User: Which surface of the Staphylococcus beta-lactamase repressor does this 65-residue minibinder cover?

Target: MTEKAPDISNAEWEIINVLWTQSPLSANHIIEQVQQSKAWNEKTIRTLITRLYKKGLLSREKQDGVYQYTPTVEEDYMKYEKTKTLVNQLYGGDVKSLVLNFVEQKELNEQDLQELHDLLEDLDK

Starting binder: SKEKKKALKKYSKELRELLKDPDNDENLDLAIEIYELFMEEYKDDEEIRKEASKIFDEYLDKINQ

Computed backbone of the complex, before any changes:
């Protein structure tokens, strides 16, 4: 496994998740989206945007005098890497143990379990 | 009040400690958590919340230098 992408802090994840859903966006539009779920002021959000940009995790291009931000990294890759790190740290790399823990904690309802069962049957060898 | 002034002083001190490493991502996450916990504790006191927000903005200004 090669060296992983730059680390994304917990607060920075809130920002880049917005941009993976919709990009490019200006800082004002990012602020509007983040503030729907977080009680962070504009300066906090602008700080996080700037740090992601300085890390090379966002690119920006000026359009009509306003910067528009786009992620430079793929969402699926970054989420997979973060999840693998968590599984390694908490479950010794055993993904099955993670899933079983959520089942034991009743985080998966009957519909969730049925969907997983159907998926596994589709993968049948 | 006296207890609220003491709380603001502690809050400000915690943020100043995090400024010792302004580029540290964990410090920014912790600073945001400290801010969020303070604002929740004083959710019914707009005056202390305004002062805490001002102190947090100053922290942000310093890490953005």
């Amino acid at each position: 496994m090669t060296e992983k992408a730059p680390d994304i802090s917990n607060a920075e994840w809130e920002i880049i998740n917005v941009l993976w859903t919709q990009s490019p966006l200006s800082a004002n539009h990012i602020i509007e989206q983040v503030q729907q779920s977080k009680a962070w002021n504009e300066k906090t959000i602008r700080t996080l945007i700037t740090r992601l940009y300085k890390k090379g995790l966002l690119s920006r291009e000026k359009q009509d005098g306003v910067y528009q931000y786009t992620p430079t990294v793929e969402e699926d890759y970054m989420k997979y890497e973060k999840t693998k790190t968590l599984v390694n740290q908490l479950y010794g790399g055993d993904v099955k143990s993670l899933v079983l823990n959520f089942v034991e904690q009743k985080e998966l309802n009957e519909q969730d379990l049925q969907e997983l069962h159907d998926l596994l049957e589709d993968l049948d060898k | 009040s006296k207890e609220k002034k003491k709380a603001l002083k502690k809050y400000s001190k915690e943020l100043r400690e995090l400024l010792k490493d302004p580029d540290n991502d964990e410090n920014l996450d912790l600073a945001i958590e400290i801010y969020e916990l303070f604002m929740e504790e004083y959710k019914d006191d707009e005056e202390i919340r305004k002062e805490a927000s001002k102190i947090f903005d100053e922290y942000l200004d310093k890490i953005n230098q």

Expert: It covers a largely nonpolar patch formed by the target's Trp40, Thr44, Thr47 and Leu48. Around it lie the target's polar Ser9, Asn10 and Asn41 and positively charged Lys43, Arg51 and Lys55. The binder's second and third helices supply most contacts. Every structure and binding outcome here is computed, not measured.

User: The first trial changes the binder's asparagine 24 to glutamate and isoleucine 32 to valine. Asn24, in a loop, grazes target Arg51; Ile32, in helix 2, rests against target Trp40, Thr44 and Leu48. Is binding up, down or flat?

Expert: Predicted binding is down, so the starting design remains the parent, the best so far. Glu24 still grazes Arg51, but Val32 keeps only Trp40. Although binder Phe56 now meets Thr44, the shorter valine probably leaves the patch underfilled.

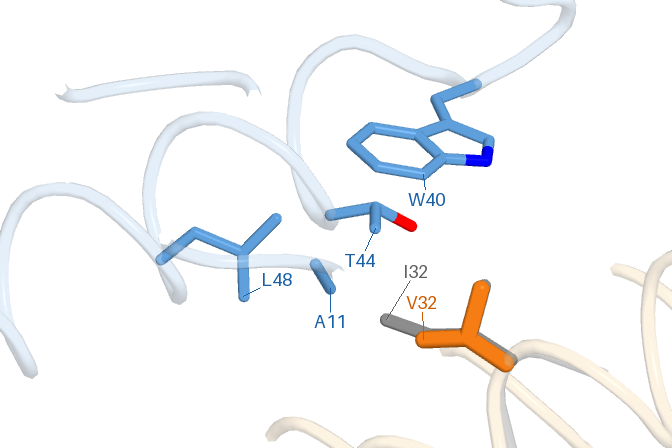
Isoleucine 32 to valine, with the old side chain gray, the new one orange, and target Ala11, Trp40, Thr44 and Leu48 blue. Dashes in these pictures mark polar contacts in a single prediction; a bond that most other predictions lack is treated as absent in the text.

User: In helix 3, Ser53 brushes target Asn41, and Phe56 brushes target Thr44. Is binding preserved with serine 53 to asparagine and phenylalanine 56 to methionine?

Expert: Preserved and improved, the predictions say, and both mutations enter the parent. Both new residues skim Asn41, and Met56 also skims Thr44. Such faint contacts don't explain the gain.

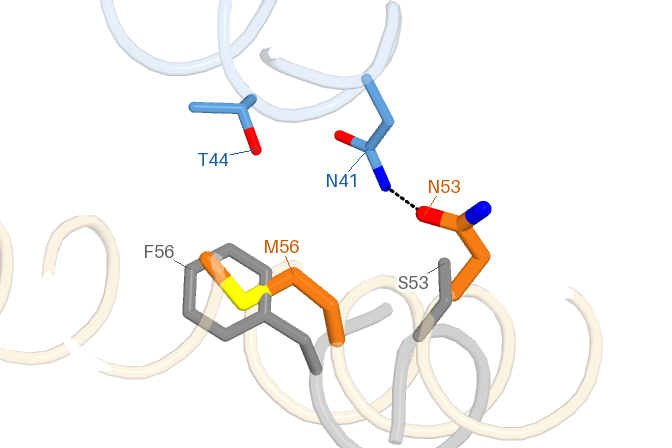
Serine 53 to asparagine and phenylalanine 56 to methionine, beside target Asn41 and Thr44.

User: Are leucine 28 to aspartate and asparagine 53 to histidine likely to be harmful? Leu28, in helix 2, lies against target Leu48 and Arg51, while Asn53 skims target Asn41.

Expert: Yes, they are predicted to be very harmful. No reliable bound arrangement emerges. Placing a charge against nonpolar Leu48 is a plausible cause, though His53 may contribute.

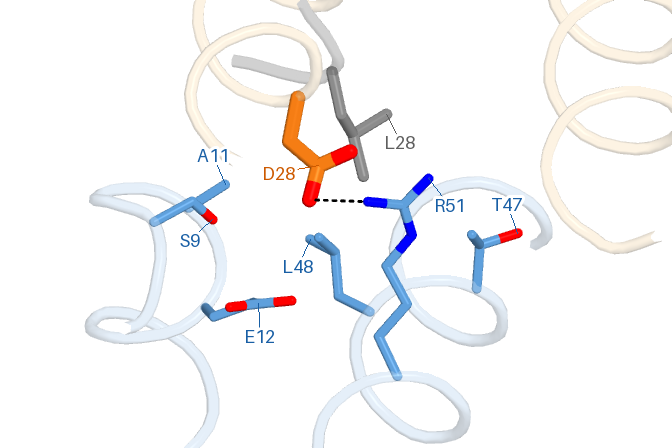
Leucine 28 to aspartate, near target Thr47, Leu48 and Arg51.

User: Glu36, in helix 2, leans on target Trp40 and hydrogen-bonds to it; Leu60, in helix 3, covers target Lys43, Thr44 and Thr47. Up, down or flat after glutamate 36 to alanine and leucine 60 to valine?

Expert: About flat in the predictions, so the parent stays. Val60 loses Thr47, and Ala36 meets target Ala39 instead of Trp40. Binder Tyr35 settles against Ala39 and Trp40, and Met56 against target Asn41, perhaps compensating.

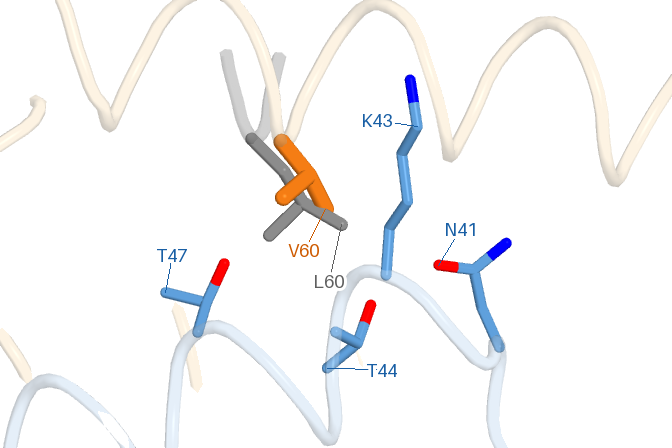
Leucine 60 to valine, facing target Lys43, Thr44 and Thr47.

User: Does binding survive serine 12 to aspartate and aspartate 57 to asparagine? Ser12, in helix 1, has no lasting target contact; Asp57, in helix 3, hydrogen-bonds to target Asn41 and touches Lys43.

Expert: It is predicted to improve, making this the new parent. Asn57 keeps both contacts, and Asp12 stays off the interface. Binder Asn53 now hydrogen-bonds to Asn41 too, which may help, but neither mutation can be credited alone.

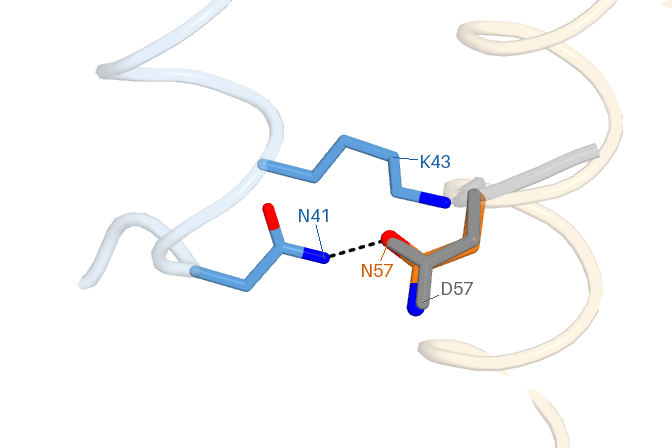
Aspartate 57 to asparagine, beside target Asn41 and Lys43.

User: Would tyrosine 35 to histidine with leucine 60 to valine hurt? Tyr35, in helix 2, lightly touches target Ala39, Trp40 and Asn41; Leu60 covers target Lys43, Thr44 and Thr47.

Expert: Yes, modelled binding weakens. His35 hydrogen-bonds to Ala39's backbone, binder Met39 meets Ala39, and binder Asn53 now bonds to Asn41 through its own backbone. Val60 again loses Thr47, possibly without enough compensation here.

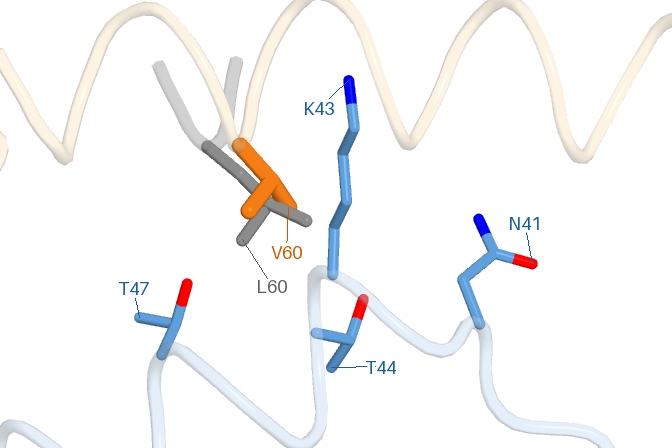
Leucine 60 to valine, near target Asn41, Lys43, Thr44 and Thr47.

User: Lysine 6 to arginine and glutamate 14 to glutamine alter helix 1 residues with no persistent target contact. Up, down or flat?

Expert: Flat, as computed, and neither is kept. The new side chains also stay clear of the target, which probably explains it.

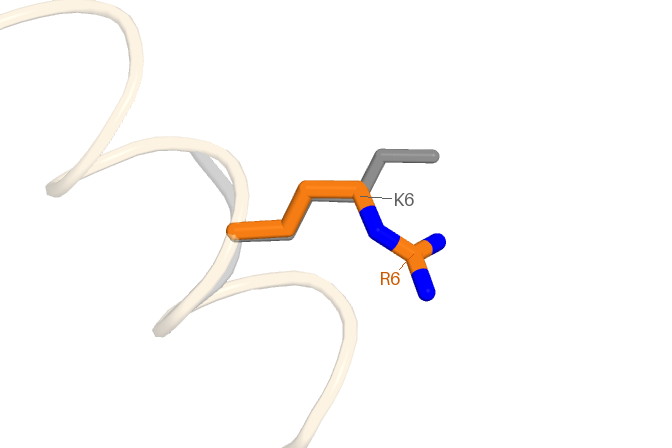
Lysine 6 to arginine, with no target residue near enough to show.

User: Is binding preserved with glutamate 47 to aspartate and alanine 52 to glycine, both at helix 3 positions outside the interface?

Expert: Yes, predicted binding is essentially preserved, and the parent is unchanged. Neither replacement engages the target. Glycine can destabilize helices, but no clear cost appears here.

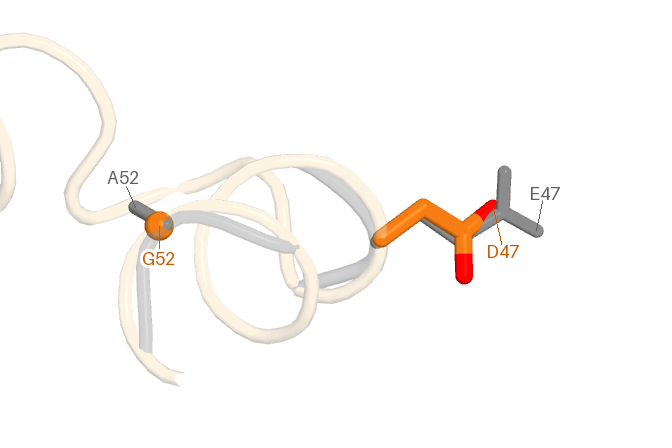
Glutamate 47 to aspartate and alanine 52 to glycine, with no target residue nearby.

User: Asp25, in helix 2, forms salt bridges with target Arg51 and Lys55, touches Ser9 and sits near like-charged Glu12. Binder Glu36 bonds to target Trp40. Are aspartate 25 to arginine and glutamate 36 to alanine likely to do harm?

Expert: Yes, the predicted loss is large. Arg25 touches Lys55 but brings positive charge beside it and Arg51, while Ala36 hardly reaches Trp40. Binder Pro22 loses its backbone bond to Arg51, and Leu28 leaves target Leu48. Charge reversal is the likelier cause, since Ala36 was tolerated in another pairing.

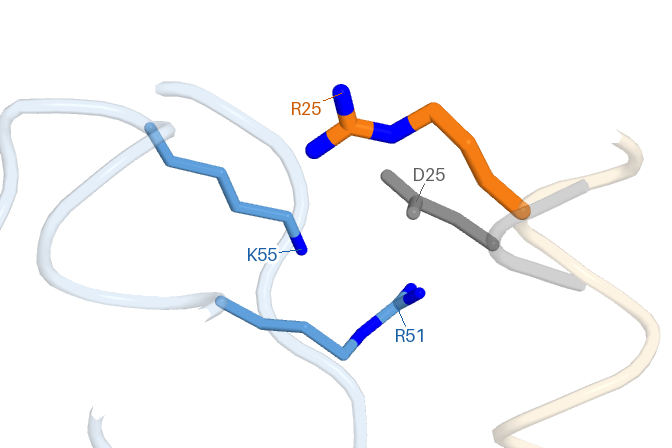
Aspartate 25 to arginine near target Arg51 and Lys55, with the old binder overlaid on the new pose.

User: Asn53 hydrogen-bonds to target Asn41, and Leu60 spans target Lys43, Thr44 and Thr47. Which way does binding go after asparagine 53 to histidine and leucine 60 to valine?

Expert: Down, by prediction. His53 and binder Tyr35 both bond to Asn41, but Val60 loses Thr47 and binder Ile32 loses target Leu48. The added polar contacts apparently cannot replace that packing.

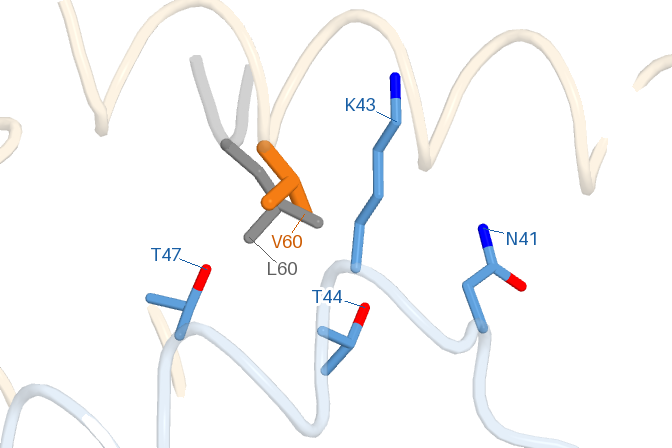
Leucine 60 to valine, opposite target Lys43, Thr44 and Thr47.

User: Does binding hold with tyrosine 35 to isoleucine and glutamate 36 to tyrosine? Tyr35 grazes target Ala39, Trp40 and Asn41, and Glu36 bonds to Trp40.

Expert: No, it is expected to fall sharply. The binder cannot be placed with confidence, so there are no dependable contacts to explain why.

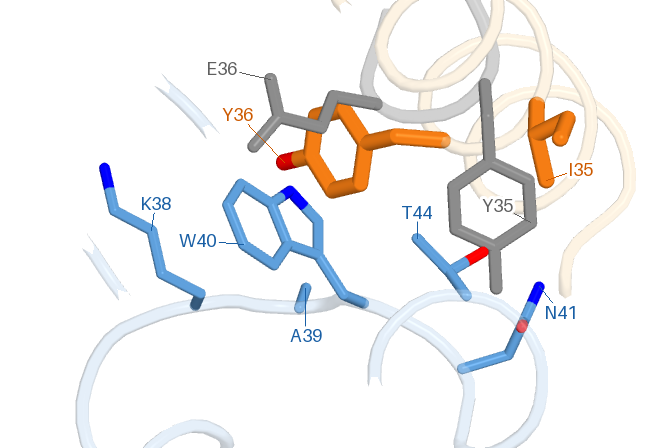
Tyrosine 35 to isoleucine and glutamate 36 to tyrosine, around target Ala39, Trp40 and Asn41.

User: Asp29, in helix 2, touches target Asn10 and hydrogen-bonds to the backbone there and at Ala11; binder Met56 skims target Asn41 and Thr44. Would aspartate 29 to glutamate and methionine 56 to glutamine be harmful?

Expert: Yes, computed binding drops. Glu29 bonds to target Ser9 and Ala11 but loses the Asn10 bond, while Gln56 remains marginal. Binder Asp25 and Leu28 lose their contacts with target Ser9 and Leu48, respectively, suggesting that the longer glutamate nudges helix 2.

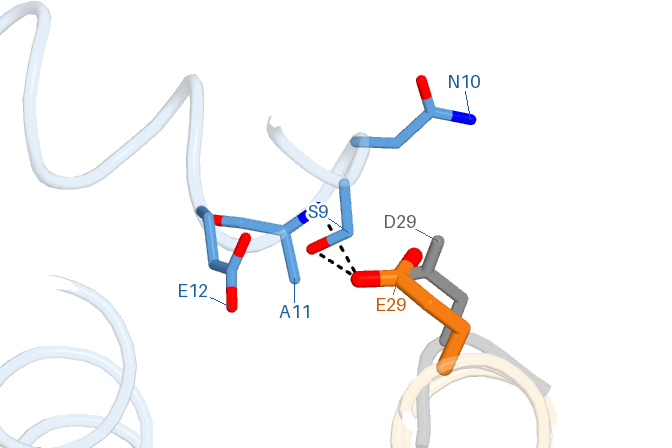
Aspartate 29 to glutamate, beside target Ser9, Asn10 and Ala11.

User: Asn24 grazes target Arg51, and Asp61, in helix 3, forms a salt bridge with target Lys43. Up, down or flat after asparagine 24 to phenylalanine and aspartate 61 to methionine?

Expert: Far down in the predictions. Phe24 only brushes Arg51, and Met61 only brushes Lys43. Losing the salt bridge probably matters, though binder Pro22 also loses its backbone bond to Arg51.

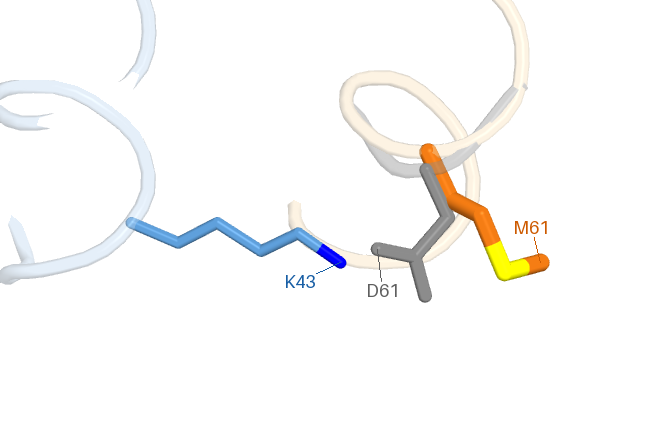
Aspartate 61 to methionine, next to target Lys43.

User: Is binding preserved with asparagine 53 to threonine and leucine 60 to alanine? Asn53 bonds to target Asn41, while Leu60 rests on target Lys43, Thr44 and Thr47.

Expert: No, predicted binding is greatly reduced, with no trustworthy placement of the binder. Alanine may be too small to cover the target's threonines, though Thr53 could share the blame.

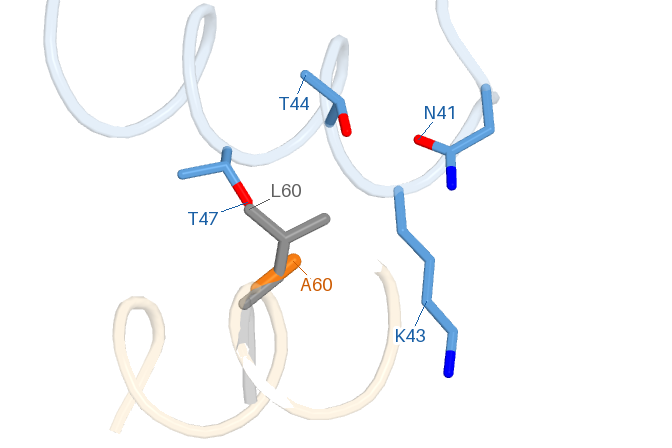
Leucine 60 to alanine, near target Lys43, Thr44 and Thr47.

User: Tyr35 only grazes target Ala39, Trp40 and Asn41, and Met56 only grazes target Asn41 and Thr44. Are tyrosine 35 to glutamine and methionine 56 to glutamine likely to hurt?

Expert: Yes, severely, according to the predictions. Gln35 skims Asn41 and Thr44, and Gln56 gains a hydrogen bond to Thr44. These contacts don't explain the loss; perhaps the more hydrophobic originals support the binder's own helix packing.

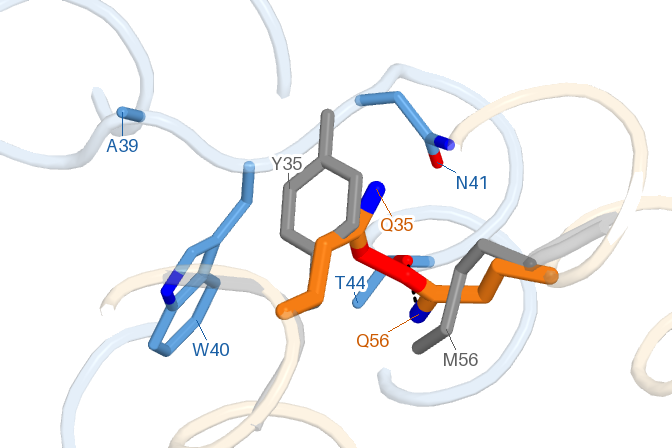
Tyrosine 35 to glutamine and methionine 56 to glutamine, by target Ala39, Trp40, Asn41 and Thr44.

User: Glu36 hydrogen-bonds to target Trp40, and Asn53 to target Asn41. Does binding rise, fall or stay level after glutamate 36 to tyrosine and asparagine 53 to aspartate?

Expert: It is predicted to fall steeply. Asp53 keeps the Asn41 bond, but Tyr36 trades Trp40 for target Ala39, and binder Leu28 loses target Leu48. Since Ala36 could give up Trp40 without a net loss, tyrosine's bulk or the new charge at 53 may be responsible.

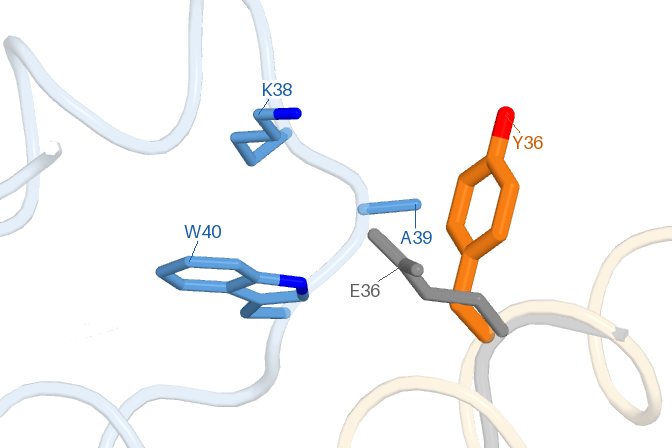
Glutamate 36 to tyrosine, beside target Lys38, Ala39 and Trp40.

User: Is binding maintained with aspartate 23 to threonine and leucine 28 to isoleucine? Asp23, in a loop, brushes target Arg51; Leu28 lies against target Leu48 and Arg51.

Expert: No, modelled binding is reduced. Thr23 still brushes Arg51, and Ile28 keeps Arg51 but misses Leu48. Isoleucine branches closer to the backbone, which may fit this spot less well.

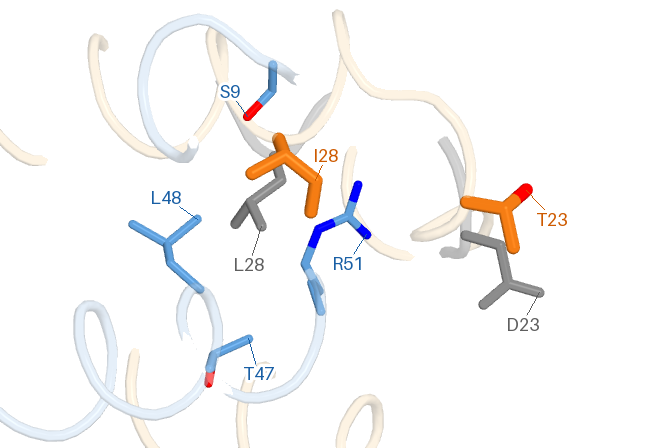
Leucine 28 to isoleucine and aspartate 23 to threonine, near target Leu48 and Arg51.

User: Which design comes out best overall?

Expert: The one carrying serine 12 to aspartate, serine 53 to asparagine, phenylalanine 56 to methionine and aspartate 57 to asparagine. It is predicted to bind far better than the start, with a confidently modelled interface.

Final binder: SKEKKKALKKYDKELRELLKDPDNDENLDLAIEIYELFMEEYKDDEEIRKEANKIMNEYLDKINQ

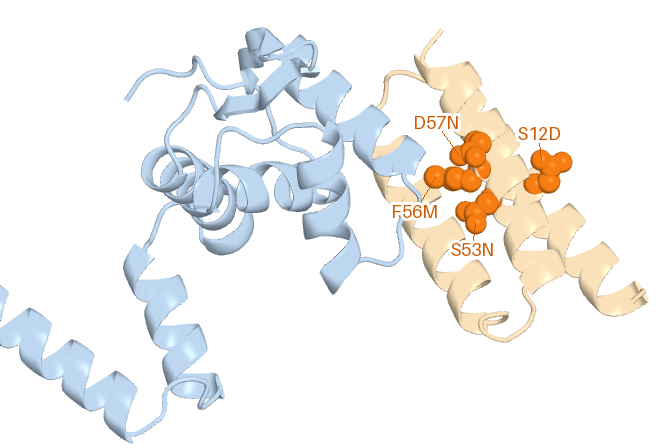
The whole final complex, with the target pale blue, the binder pale orange and the changed side chains as orange spheres.

User: What does this target want from a binder?

Expert: The predictions favor a hydrophobic center: binder Leu28, Ile32 and Leu60 covering target Trp40, Thr44, Thr47 and Leu48. They also favor acidic side chains facing the positive rim, with binder Asp25 at target Arg51 and Lys55, and binder Asp61 at target Lys43.

Hydrogen bonds complete the site. They run from binder Asp29 to the target's Asn10 and Ala11 backbone, from Glu36 to target Trp40, from Asn53 and Asn57 to target Asn41, from Asn64 to target Thr47, and from Pro22's backbone to target Arg51.

Because the mutations come in pairs, single-position lessons are inferences. The predictions generally disfavor shrinking, reshaping or charging the central side chains, removing the salt bridges, lengthening Asp29, placing tyrosine at 36, and turning both Tyr35 and Met56 into glutamine.